# Reading a Lysine-Centred Site: Antibody Edits Against an Ada-Type Domain

One target lysine gives this site its character: it sits in a loop among mostly greasy neighbours, and the starting antibody meets it with acidic side chains. The target is an Ada metal-binding domain-containing protein from Bacteroidales, and the sequence used here may be one domain of it. In the well-studied bacterial Ada protein, such a domain holds a zinc ion through cysteines.

Target: MDEKEKIQAILNRDSQYDGVFWYGVKSTGIVCKPSCSAKIPLLKNIELFDNVEDALKNLFKLIYIR

Starting design, an antibody Fv with heavy and light variable domains: VH: QVQLVQSGAEVKKPGSSVKVSCKASGGSISYDPISWVRQAPGQGLEWMGWIVIKYDATNYAQKFQGRVIITADESSNTAYMELNSLKSEDTAVYYCAKFAYLYDPSGYYTLADLLDIWGQGTMVTVSS VL: DIVLTQTPLSLPVSLGDQASISCRSSQSLLDSDGDNSVHWYLQKPGQSPKLLIYKASERASGVPDRFSGSGSGTDFTLKISRVEAEDLGVYFCSQGLQSPRVTFGAGTKLELK

Backbone model:
């Protein structure tokens, strides 16, 4: 999936893509699947990941590098 | 302080196309979902679709799927709506509007499901 | 799809009257956070719509306290305690529970008798 398709899936809360990619919220360190019921953050604070392990590692890295 | 300014009124013949612009000033809208909404004379509001400019990510209302194309130019902070195969029933005022971000108790701004900033509207008249 | 039904479609008033406008939804508009996904807009003559009330009952910035919203689930009401000339126009309810899709009611025209 390209970046456009992933953003569309997040905004549509499209469960077809659950398990295909994840998004992380830079400010909170939260990792969500596309259909997550949580309110969608400022889109500039989202980072996209193809697997959950990378999301967790990269979000911890981003938070603590600051 | 974001303001949305739309292009001027247009008169079109049936079967032609129209492209309306929506330029933001007072801040970037690259990450903000921008909707297009139309209103026929004496009628209500009809949502057409949205774009997120940064990603060229779009969604269209089923009624307009195949006739509407929403695009953008990030460098000019401008969204566009093109409606093809115009009919007299497409005579309407066309608005762009921005989805709101609201501060929630978690301490962050989150995307809300409402439109807080609207352009001034663009009258499109379709007549033979 | 969620249908919003506004009543009345036209509401003739005298200045100083109380006004009440209904928005009924075909489905519950309560979201997973317990917020009602119902918003009210005022479109004054010759102007674009402006947000008035959000989440059923919260006034937008700069909206006078004579405007109040109430309701939950499927049945929502906008009230104006004392109508002023600047309040005339068309009131729309909207829902965004199926975000990013937005649905509007047909509108209620508040007009002088």
């Amino acid at each position: 999936m390209d970046e456009k398709e992933k953003i569309q899936a997040i905004l549509n809360r499209d469960s077809q893509y659950d398990g295909v990619f994840w998004y992380g919220v830079k400010s909170t360190g939260i990792v969500c699947k596309p259909s997550c019921s949580a309110k969608i953050p400022l889109l500039k604070n989202i980072e996209l990941f193809d697997n959950v392990e990378d999301a967790l590692k990269n979000l911890f890295k981003l938070i603590y590098i600051r | 302080q974001v303001q949305l300014v739309q292009s001027g009124a247009e008169v079109k013949k049936p079967g032609s196309s129209v492209k309306v612009s929506c330029k933001a000033s007072g801040g970037s809208i690259s990450y903000d979902p921008i909707s297009w909404v139309r209103q026929a004379p004496g009628q209500g509001l009809e949502w057409m679709g949205w774009i997120v400019i940064k990603y060229d990510a779009t969604n269209y209302a089923q009624k307009f799927q195949g006739r509407v194309i929403i695009t953008a130019d990030e460098s000019s902070n401008t969204a566009y709506m093109e409606l093809n195969s115009l009919k007299s029933e497409d005579t309407a005022v066309y608005y762009c509007a921005k989805f709101a971000y609201l501060y929630d108790p978690s301490g962050y701004y989150t995307l809300a499901d409402l439109l807080d900033i609207w352009g001034q509207g663009t009258m499109v008249t379709v007549s033979s | 799809d969620i249908v919003l039904t506004q009543t009345p479609l036209s509401l003739p008033v005298s200045l100083g009257d109380q006004a009440s406008i209904s928005c009924r939804s075909s489905q519950s508009l309560l979201d997973s956070d317990g917020d009602n996904s119902v918003h009210w807009y005022l479109q004054k003559p010759g102007q674009s719509p402006k947000l008035l009330i959000y989440k059923a009952s919260e006034r937008a910035s700069g909206v006078p306290d004579r405007f109040s919203g109430s309701g939950s689930g499927t049945d929502f009401t906008l009230k104006i305690s004392r109508v002023e000339a600047e309040d005339l126009g068309v009131y729309f309810c909207s829902q965004g529970l199926q975000s990013p899709r937005v649905t509007f009611g047909a509108g209620t025209k508040l007009e002088l008798k």

Binder residues carry the prefix H: (heavy chain) or L: (light chain), and target residues carry none. Numbering simply runs along each chain. The structures and the verdicts alike are computed: a structure prediction model's rating of the interface, not a laboratory measurement, settles each outcome.

The lysine is K39. In the starting model, L:D33 and L:D35 form salt bridges with it. Heavy-chain CDR3 lies along I40 and L42, while CDR-H2 faces a target helix through E3, K4, I7, Q8 and L11. In each round, edits are made to the working design, which is replaced only when a variant ranks better.

## CDR-H3 and the leucine at L42

Round 1. H:Y109 is in CDR-H3. What happens with H:Y109→P, a large aromatic side chain exchanged for a compact ring?

Result: H:Y109→P is predicted to bind worse, so the working design keeps its tyrosine. Both the old tyrosine and the new proline pack against target L42. The listed contacts therefore don't explain the drop.

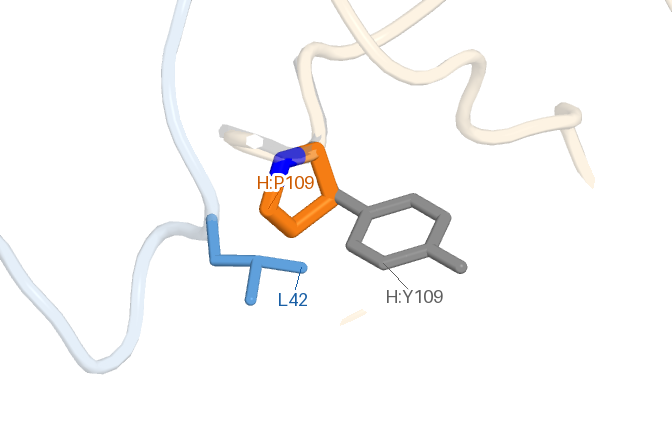
Close-up of H:Y109→P beside target L42, with the old side chain gray, the new one orange and the target blue. The close-ups each come from a single predicted structure, whose polar contacts are dashed; the text follows the consensus of the predictions, so the two can differ.

Round 2. The same edit is now paired with one in CDR-L1: H:Y109→P/L:S37→P. How does the pair fare?

Result: the pair is computed to be unfavorable, and the working design stays unchanged. H:Y109 had packed on L42, while L:S37 had no lasting contact with the target. The model can't place the variant reliably, so its contacts can't be read, and the round doesn't show what L:S37→P does by itself.

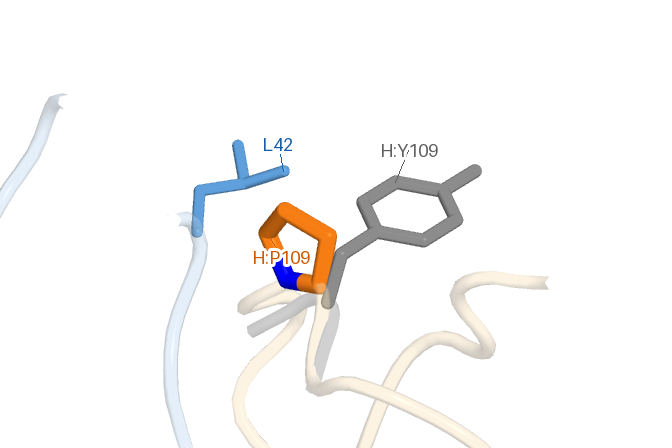
Close-up of H:Y109→P, from the paired variant, with target L42.

Round 3. H:L114 lies further along CDR-H3. What does H:Y109→P/H:L114→F do?

Result: this pair is expected to enhance affinity, and both edits enter the working design. H:P109 again packs on L42, and residue 114 has no steady target contact either as leucine or as phenylalanine. Since H:Y109→P alone ranked worse, the gain depends on the combination. One inference is that the larger aromatic H:F114 helps from within the antibody, though the contacts don't show how.

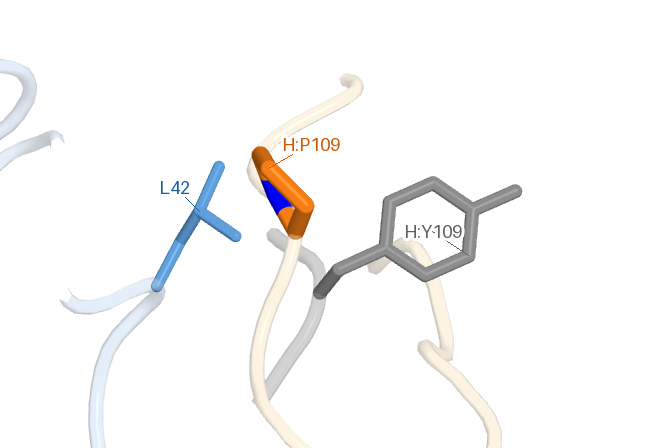
Close-up of H:Y109→P, from the variant that also carries H:L114→F, with target L42.

## The surroundings of K39 and I40

Round 4. Two acidic residues of CDR-L1 are changed together: L:D33→G/L:D35→N. What is the effect of removing both negative charges?

Result: the double edit is predicted to bind far worse, and the working design keeps both aspartates. Each had formed a salt bridge with target K39, and the variant has no dependable pose. The likely reason is charge, since neither glycine nor asparagine can offer the lysine a negative partner. The two positions aren't separated here.

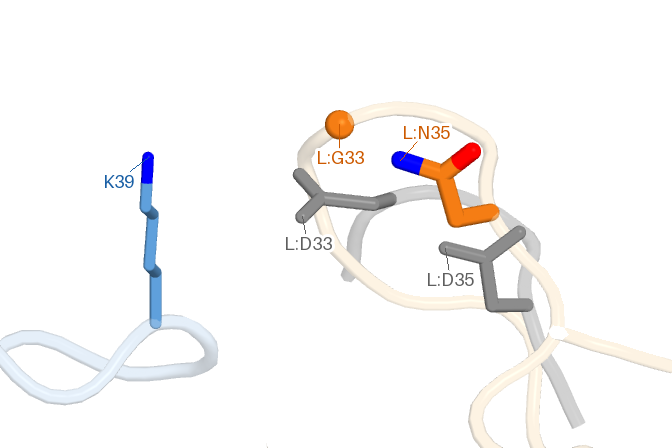
Close-up of L:D33→G and L:D35→N with target K39.

Round 5. H:Y31→E/H:L111→R puts a charge into CDR-H1 and another into CDR-H3. Does the interface accept them?

Result: the pair is computed to be strongly unfavorable, and neither edit is kept. H:Y31 had packed on L43 and K44. H:L111 had packed on I40 and shared a backbone-to-backbone hydrogen bond with it. No trustworthy pose remains. Plausibly, charged side chains are poor substitutes beside greasy residues such as L43 and I40, but the share of each edit is unknown.

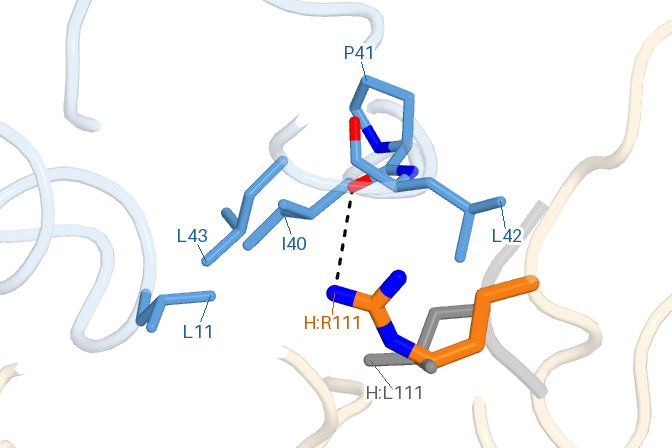
Close-up of H:L111→R with target L11, I40, P41, L42 and L43.

Round 6. H:T110, also in CDR-H3, is edited alone: H:T110→V. What does trading a hydroxyl for a methyl group do?

Result: H:T110→V is expected to enhance affinity and joins the working design. The threonine made only light contact with K39 and I40, whereas the valine packs on K39. The gain comes even though the L:D33 salt bridge with K39 drops out of the model, along with the nearby like charge of L:K55. Valine's less polar surface probably suits this packing better.

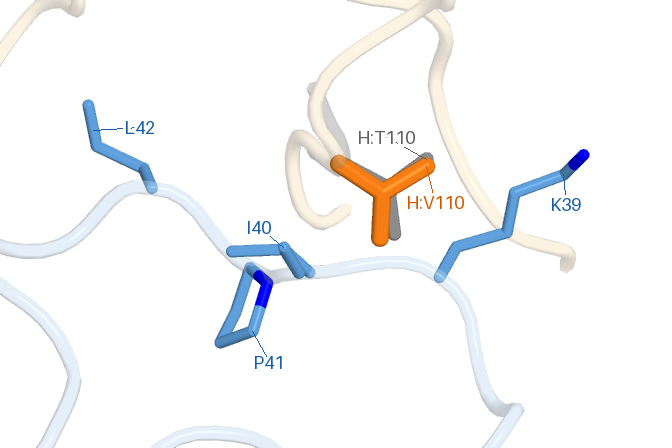
Close-up of H:T110→V with target K39, I40, P41 and L42.

## The light-chain edge and the outer part of CDR-H3

Round 7. One edit falls in CDR-L1 and the other in CDR-L3: L:S32→L/L:P100→G. What becomes of the light-chain contacts?

Result: the pair is predicted to bind far worse, and the working design is retained. The side chain of L:S32 had hydrogen-bonded to the backbone of target S37, and L:P100 had packed on L11. The variant gives no reliable pose. Glycine has no side chain to replace the proline's packing, which may contribute, but the edits aren't tested apart.

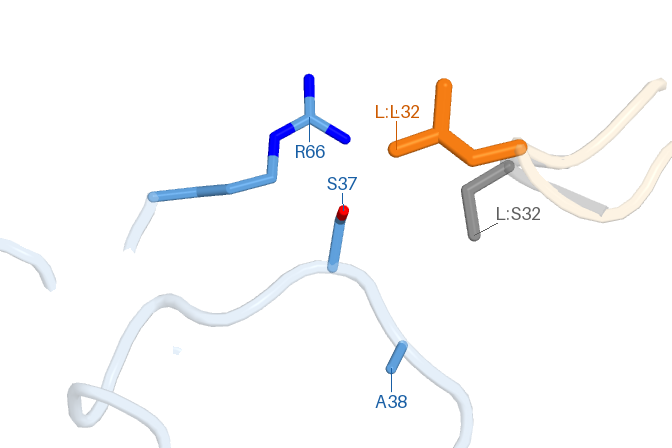
Close-up of L:S32→L with target S37, A38 and R66.

Round 8. L:Q98 sits in CDR-L3. How does L:Q98→E, which adds a negative charge, perform?

Result: L:Q98→E is expected to reduce affinity, so the glutamine stays. Both versions only graze target R13. An acid near an arginine might look promising on charge alone, yet no firm contact forms, and the contacts leave the loss unexplained.

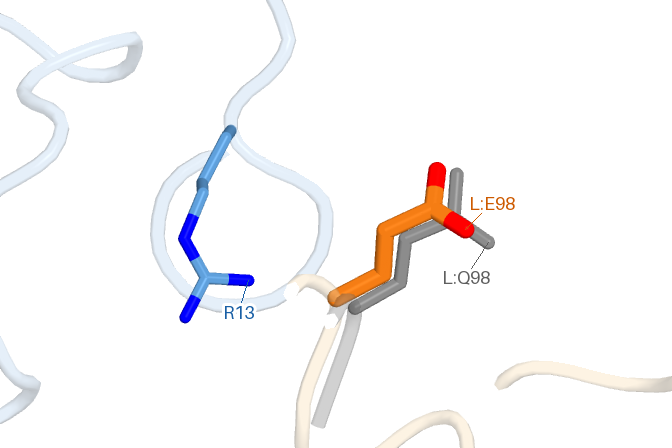
Close-up of L:Q98→E with target R13.

Round 9. H:S106 is in CDR-H3. Does the long, positively charged side chain of H:S106→R change the outcome?

Result: H:S106→R is computed to be roughly neutral, and the working design keeps serine. The serine had no steady target contact, while the arginine packs on T28, and the L:D33 salt bridge with K39 reappears. The added contacts bring no clear predicted benefit, perhaps because the T28 contact is worth little.

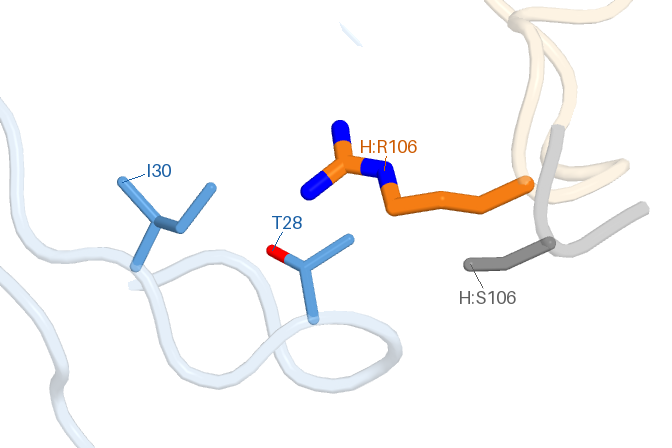
Close-up of H:S106→R with target T28 and I30.

Round 10. Two CDR-H3 residues change in H:Y101→H/H:V110→S. What follows?

Result: the pair is predicted to bind worse and is left out of the working design. H:H101 still packs on L42, as the tyrosine did, but H:S110 merely brushes L42 where valine had packed on K39. L:D33 and L:D35 regain salt bridges with K39, and H:L111 now packs on L42. Against that, the backbone-to-backbone hydrogen bonds from H:P109 to L42 and from H:L111 to I40 disappear. Serine's smaller, more polar side chain may hold this loop less well, though the histidine could share the blame.

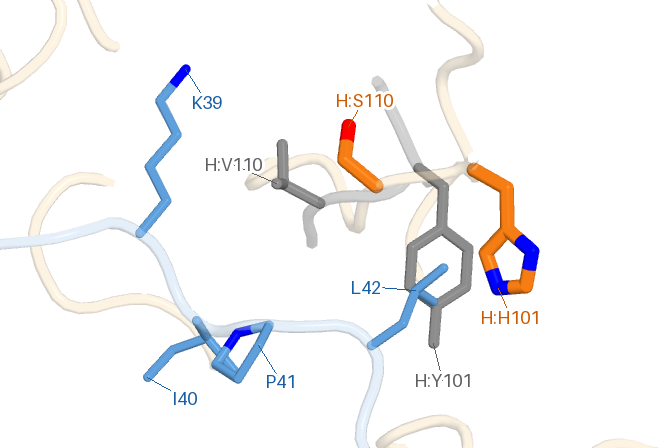
Close-up of H:Y101→H and H:V110→S with target K39, I40, P41 and L42.

Round 11. H:Y108→D/L:S32→H edits CDR-H3 and CDR-L1 together. Where does this leave the design?

Result: the variant is predicted to bind about as well as before, and the working design stays as it is. H:Y108 had packed on target S27, and the aspartate hydrogen-bonds to it instead. L:S32 gives up its hydrogen bond to the S37 backbone, while L:H32 packs on S37. L:D33 also regains its salt bridge with K39. Polar and packing contacts seem to trade off evenly here.

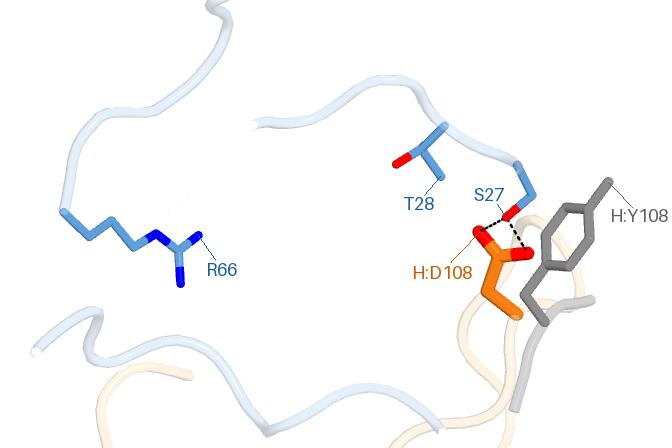
Close-up of H:Y108→D with target S27, T28 and R66.

## The helix face and its border with the loop

Round 12. H:Y55→I/H:Y108→S removes an aromatic ring from CDR-H2 and another from CDR-H3. What is the consequence?

Result: the pair is computed to be strongly unfavorable, and both tyrosines remain. H:Y55 had packed on E3 and I7 of the helix, and H:Y108 on S27. The variant's pose is not dependable. Because H:Y108→D was tolerated alongside another edit, H:Y55 is the likelier weak point: isoleucine lacks the broad aromatic ring. That remains a suspicion, not an isolated effect.

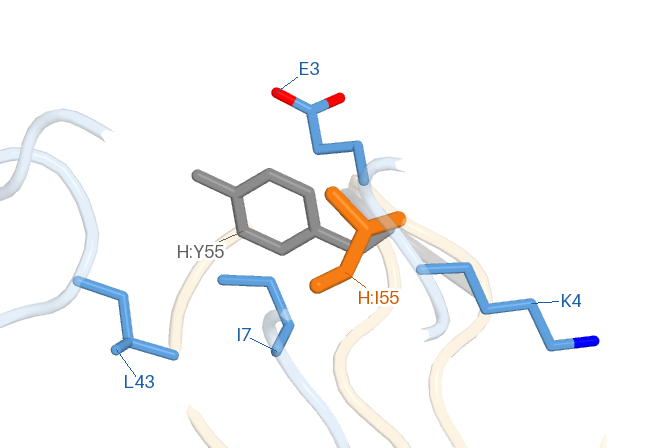
Close-up of H:Y55→I, with the variant laid onto the earlier design's pose, and target E3, K4, I7 and L43.

Round 13. H:L111→F/L:P100→S changes one residue in CDR-H3 and one in CDR-L3. Are these substitutes adequate?

Result: the pair is predicted to bind far worse, and neither edit is adopted. H:L111 had packed on I40 and paired with its backbone, and L:P100 had packed on L11. The model finds no reliable arrangement for the variant. Phenylalanine's extra bulk may not fit beside I40, but the serine edit could matter as much.

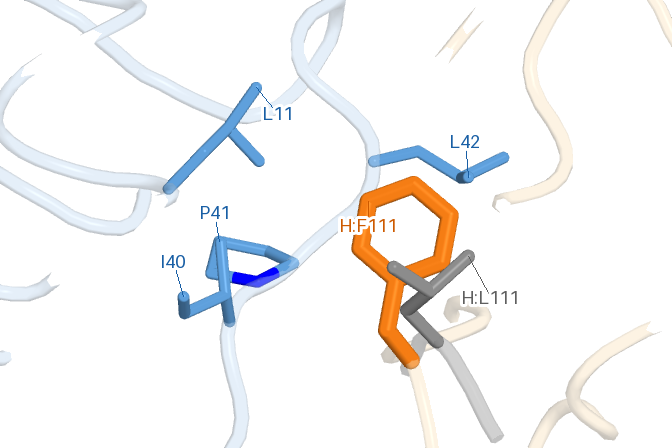
Close-up of H:L111→F with target L11, I40, P41 and L42.

Round 14. H:A57→V/H:S106→N enlarges a small CDR-H2 side chain and alters CDR-H3. Does the extra size help?

Result: the pair is expected to reduce affinity greatly, so the working design keeps alanine and serine. H:A57 had packed on I7 and Q8, and H:V57 reaches K4 as well. The backbone of H:D56 gains a hydrogen bond to K4, and L:D33 gains its salt bridge with K39. However, H:W50 no longer packs on Q8, and H:P109 loses its backbone pairing with L42. Residue 106 touches nothing steadily in either form. Valine's added bulk may disturb the neighbouring fit, although the edits were not separated.

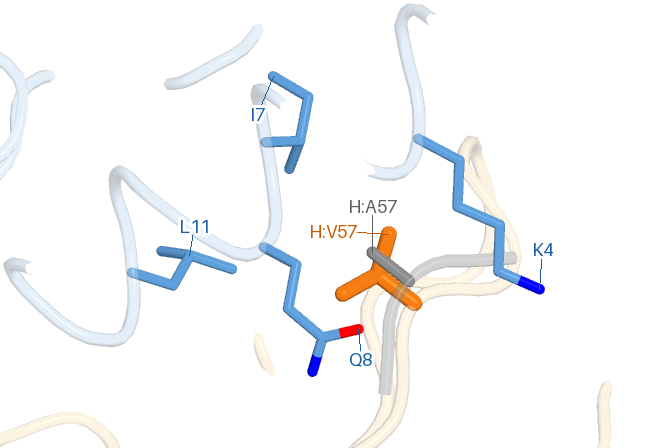
Close-up of H:A57→V with target K4, I7, Q8 and L11.

Round 15. H:V110→W/L:D31→T pairs a large aromatic in CDR-H3 with the loss of an acid in CDR-L1. What is the net effect?

Result: no clear change in affinity is predicted, and the working design is kept. H:W110 packs on V25, T28, K39, I40 and P41, far more widely than valine did on K39. Meanwhile, L:D31 gives up its salt bridge with K39, and the L:S32 hydrogen bond to the S37 backbone is lost. The tryptophan's large surface may offset the missing charge pair.

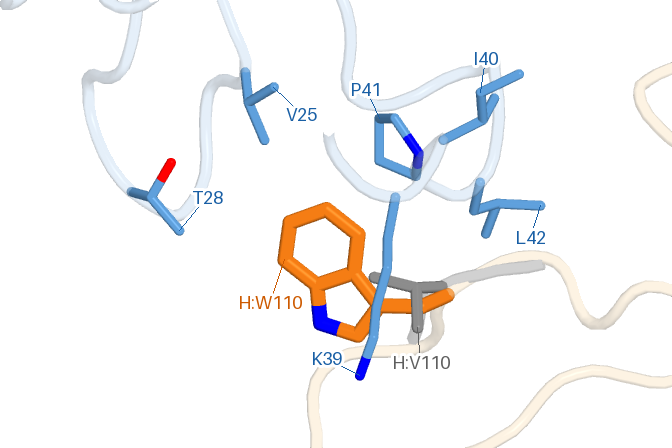
Close-up of H:V110→W with target V25, T28, K39, I40, P41 and L42.

Round 16. H:P33→V/L:S37→P edits CDR-H1 and CDR-L1. How does the combination rank?

Result: the pair is predicted to bind better, and both edits enter the working design. H:P33 had barely met L11, whereas H:V33 packs on it. L:D33 regains its salt bridge with K39. The L:S32 hydrogen bond to the S37 backbone and the L:S99 backbone hydrogen bond to R13 are lost. Valine's greasy side chain plausibly suits leucine, while residue 37 of the light chain has no steady target contact before or after. Neither edit was tried alone on this background.

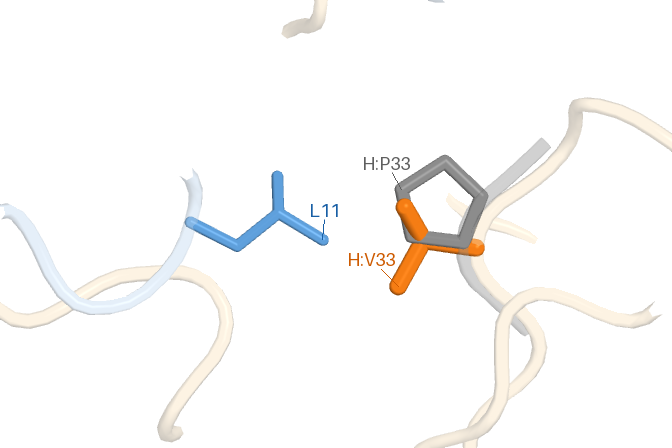
Close-up of H:P33→V with target L11.

The overall best is this last working design, which carries H:P33→V, H:Y109→P, H:T110→V, H:L114→F and L:S37→P. It is predicted to bind far better than the starting design, with a confidently modelled interface.

Best design: VH: QVQLVQSGAEVKKPGSSVKVSCKASGGSISYDVISWVRQAPGQGLEWMGWIVIKYDATNYAQKFQGRVIITADESSNTAYMELNSLKSEDTAVYYCAKFAYLYDPSGYPVLADFLDIWGQGTMVTVSS VL: DIVLTQTPLSLPVSLGDQASISCRSSQSLLDSDGDNPVHWYLQKPGQSPKLLIYKASERASGVPDRFSGSGSGTDFTLKISRVEAEDLGVYFCSQGLQSPRVTFGAGTKLELK

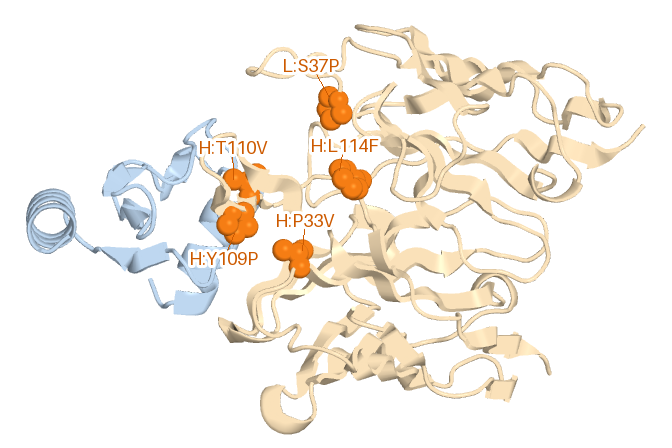
The whole final complex, with the target pale blue, the binder pale orange and the side chains that differ from the start shown as orange spheres.

## What this target wants from a binder

The predictions favor acidic light-chain residues around K39. Losing L:D33 and L:D35 together is strongly unfavorable, yet single salt bridges come and go without deciding the ranking, so they work best as support for a good fit elsewhere.

Along the loop, they favor a nonpolar residue at H:110. Valine beats threonine in a clean test, tryptophan is tolerated alongside another edit, and serine appears in a losing pair. Leucine is the safest choice at H:111, since arginine and phenylalanine both occur in far worse pairs. Proline at H:109 is favored only together with H:F114.

Facing the helix, the best design keeps aromatic H:Y55, small H:A57 and L:P100, and adds nonpolar H:V33 against L11. Edits at the first three all sit in far worse pairs, so their individual weight is uncertain, as is that of H:V33 within its winning pair. H:106 and H:108 look more permissive, although not every change there came through well.

What to avoid, then, is stripping the acids near K39, placing charge against the greasy loop, or adding bulk where the fit is already close. A new contact is not proof of a gain: several variants added contacts and ranked no better.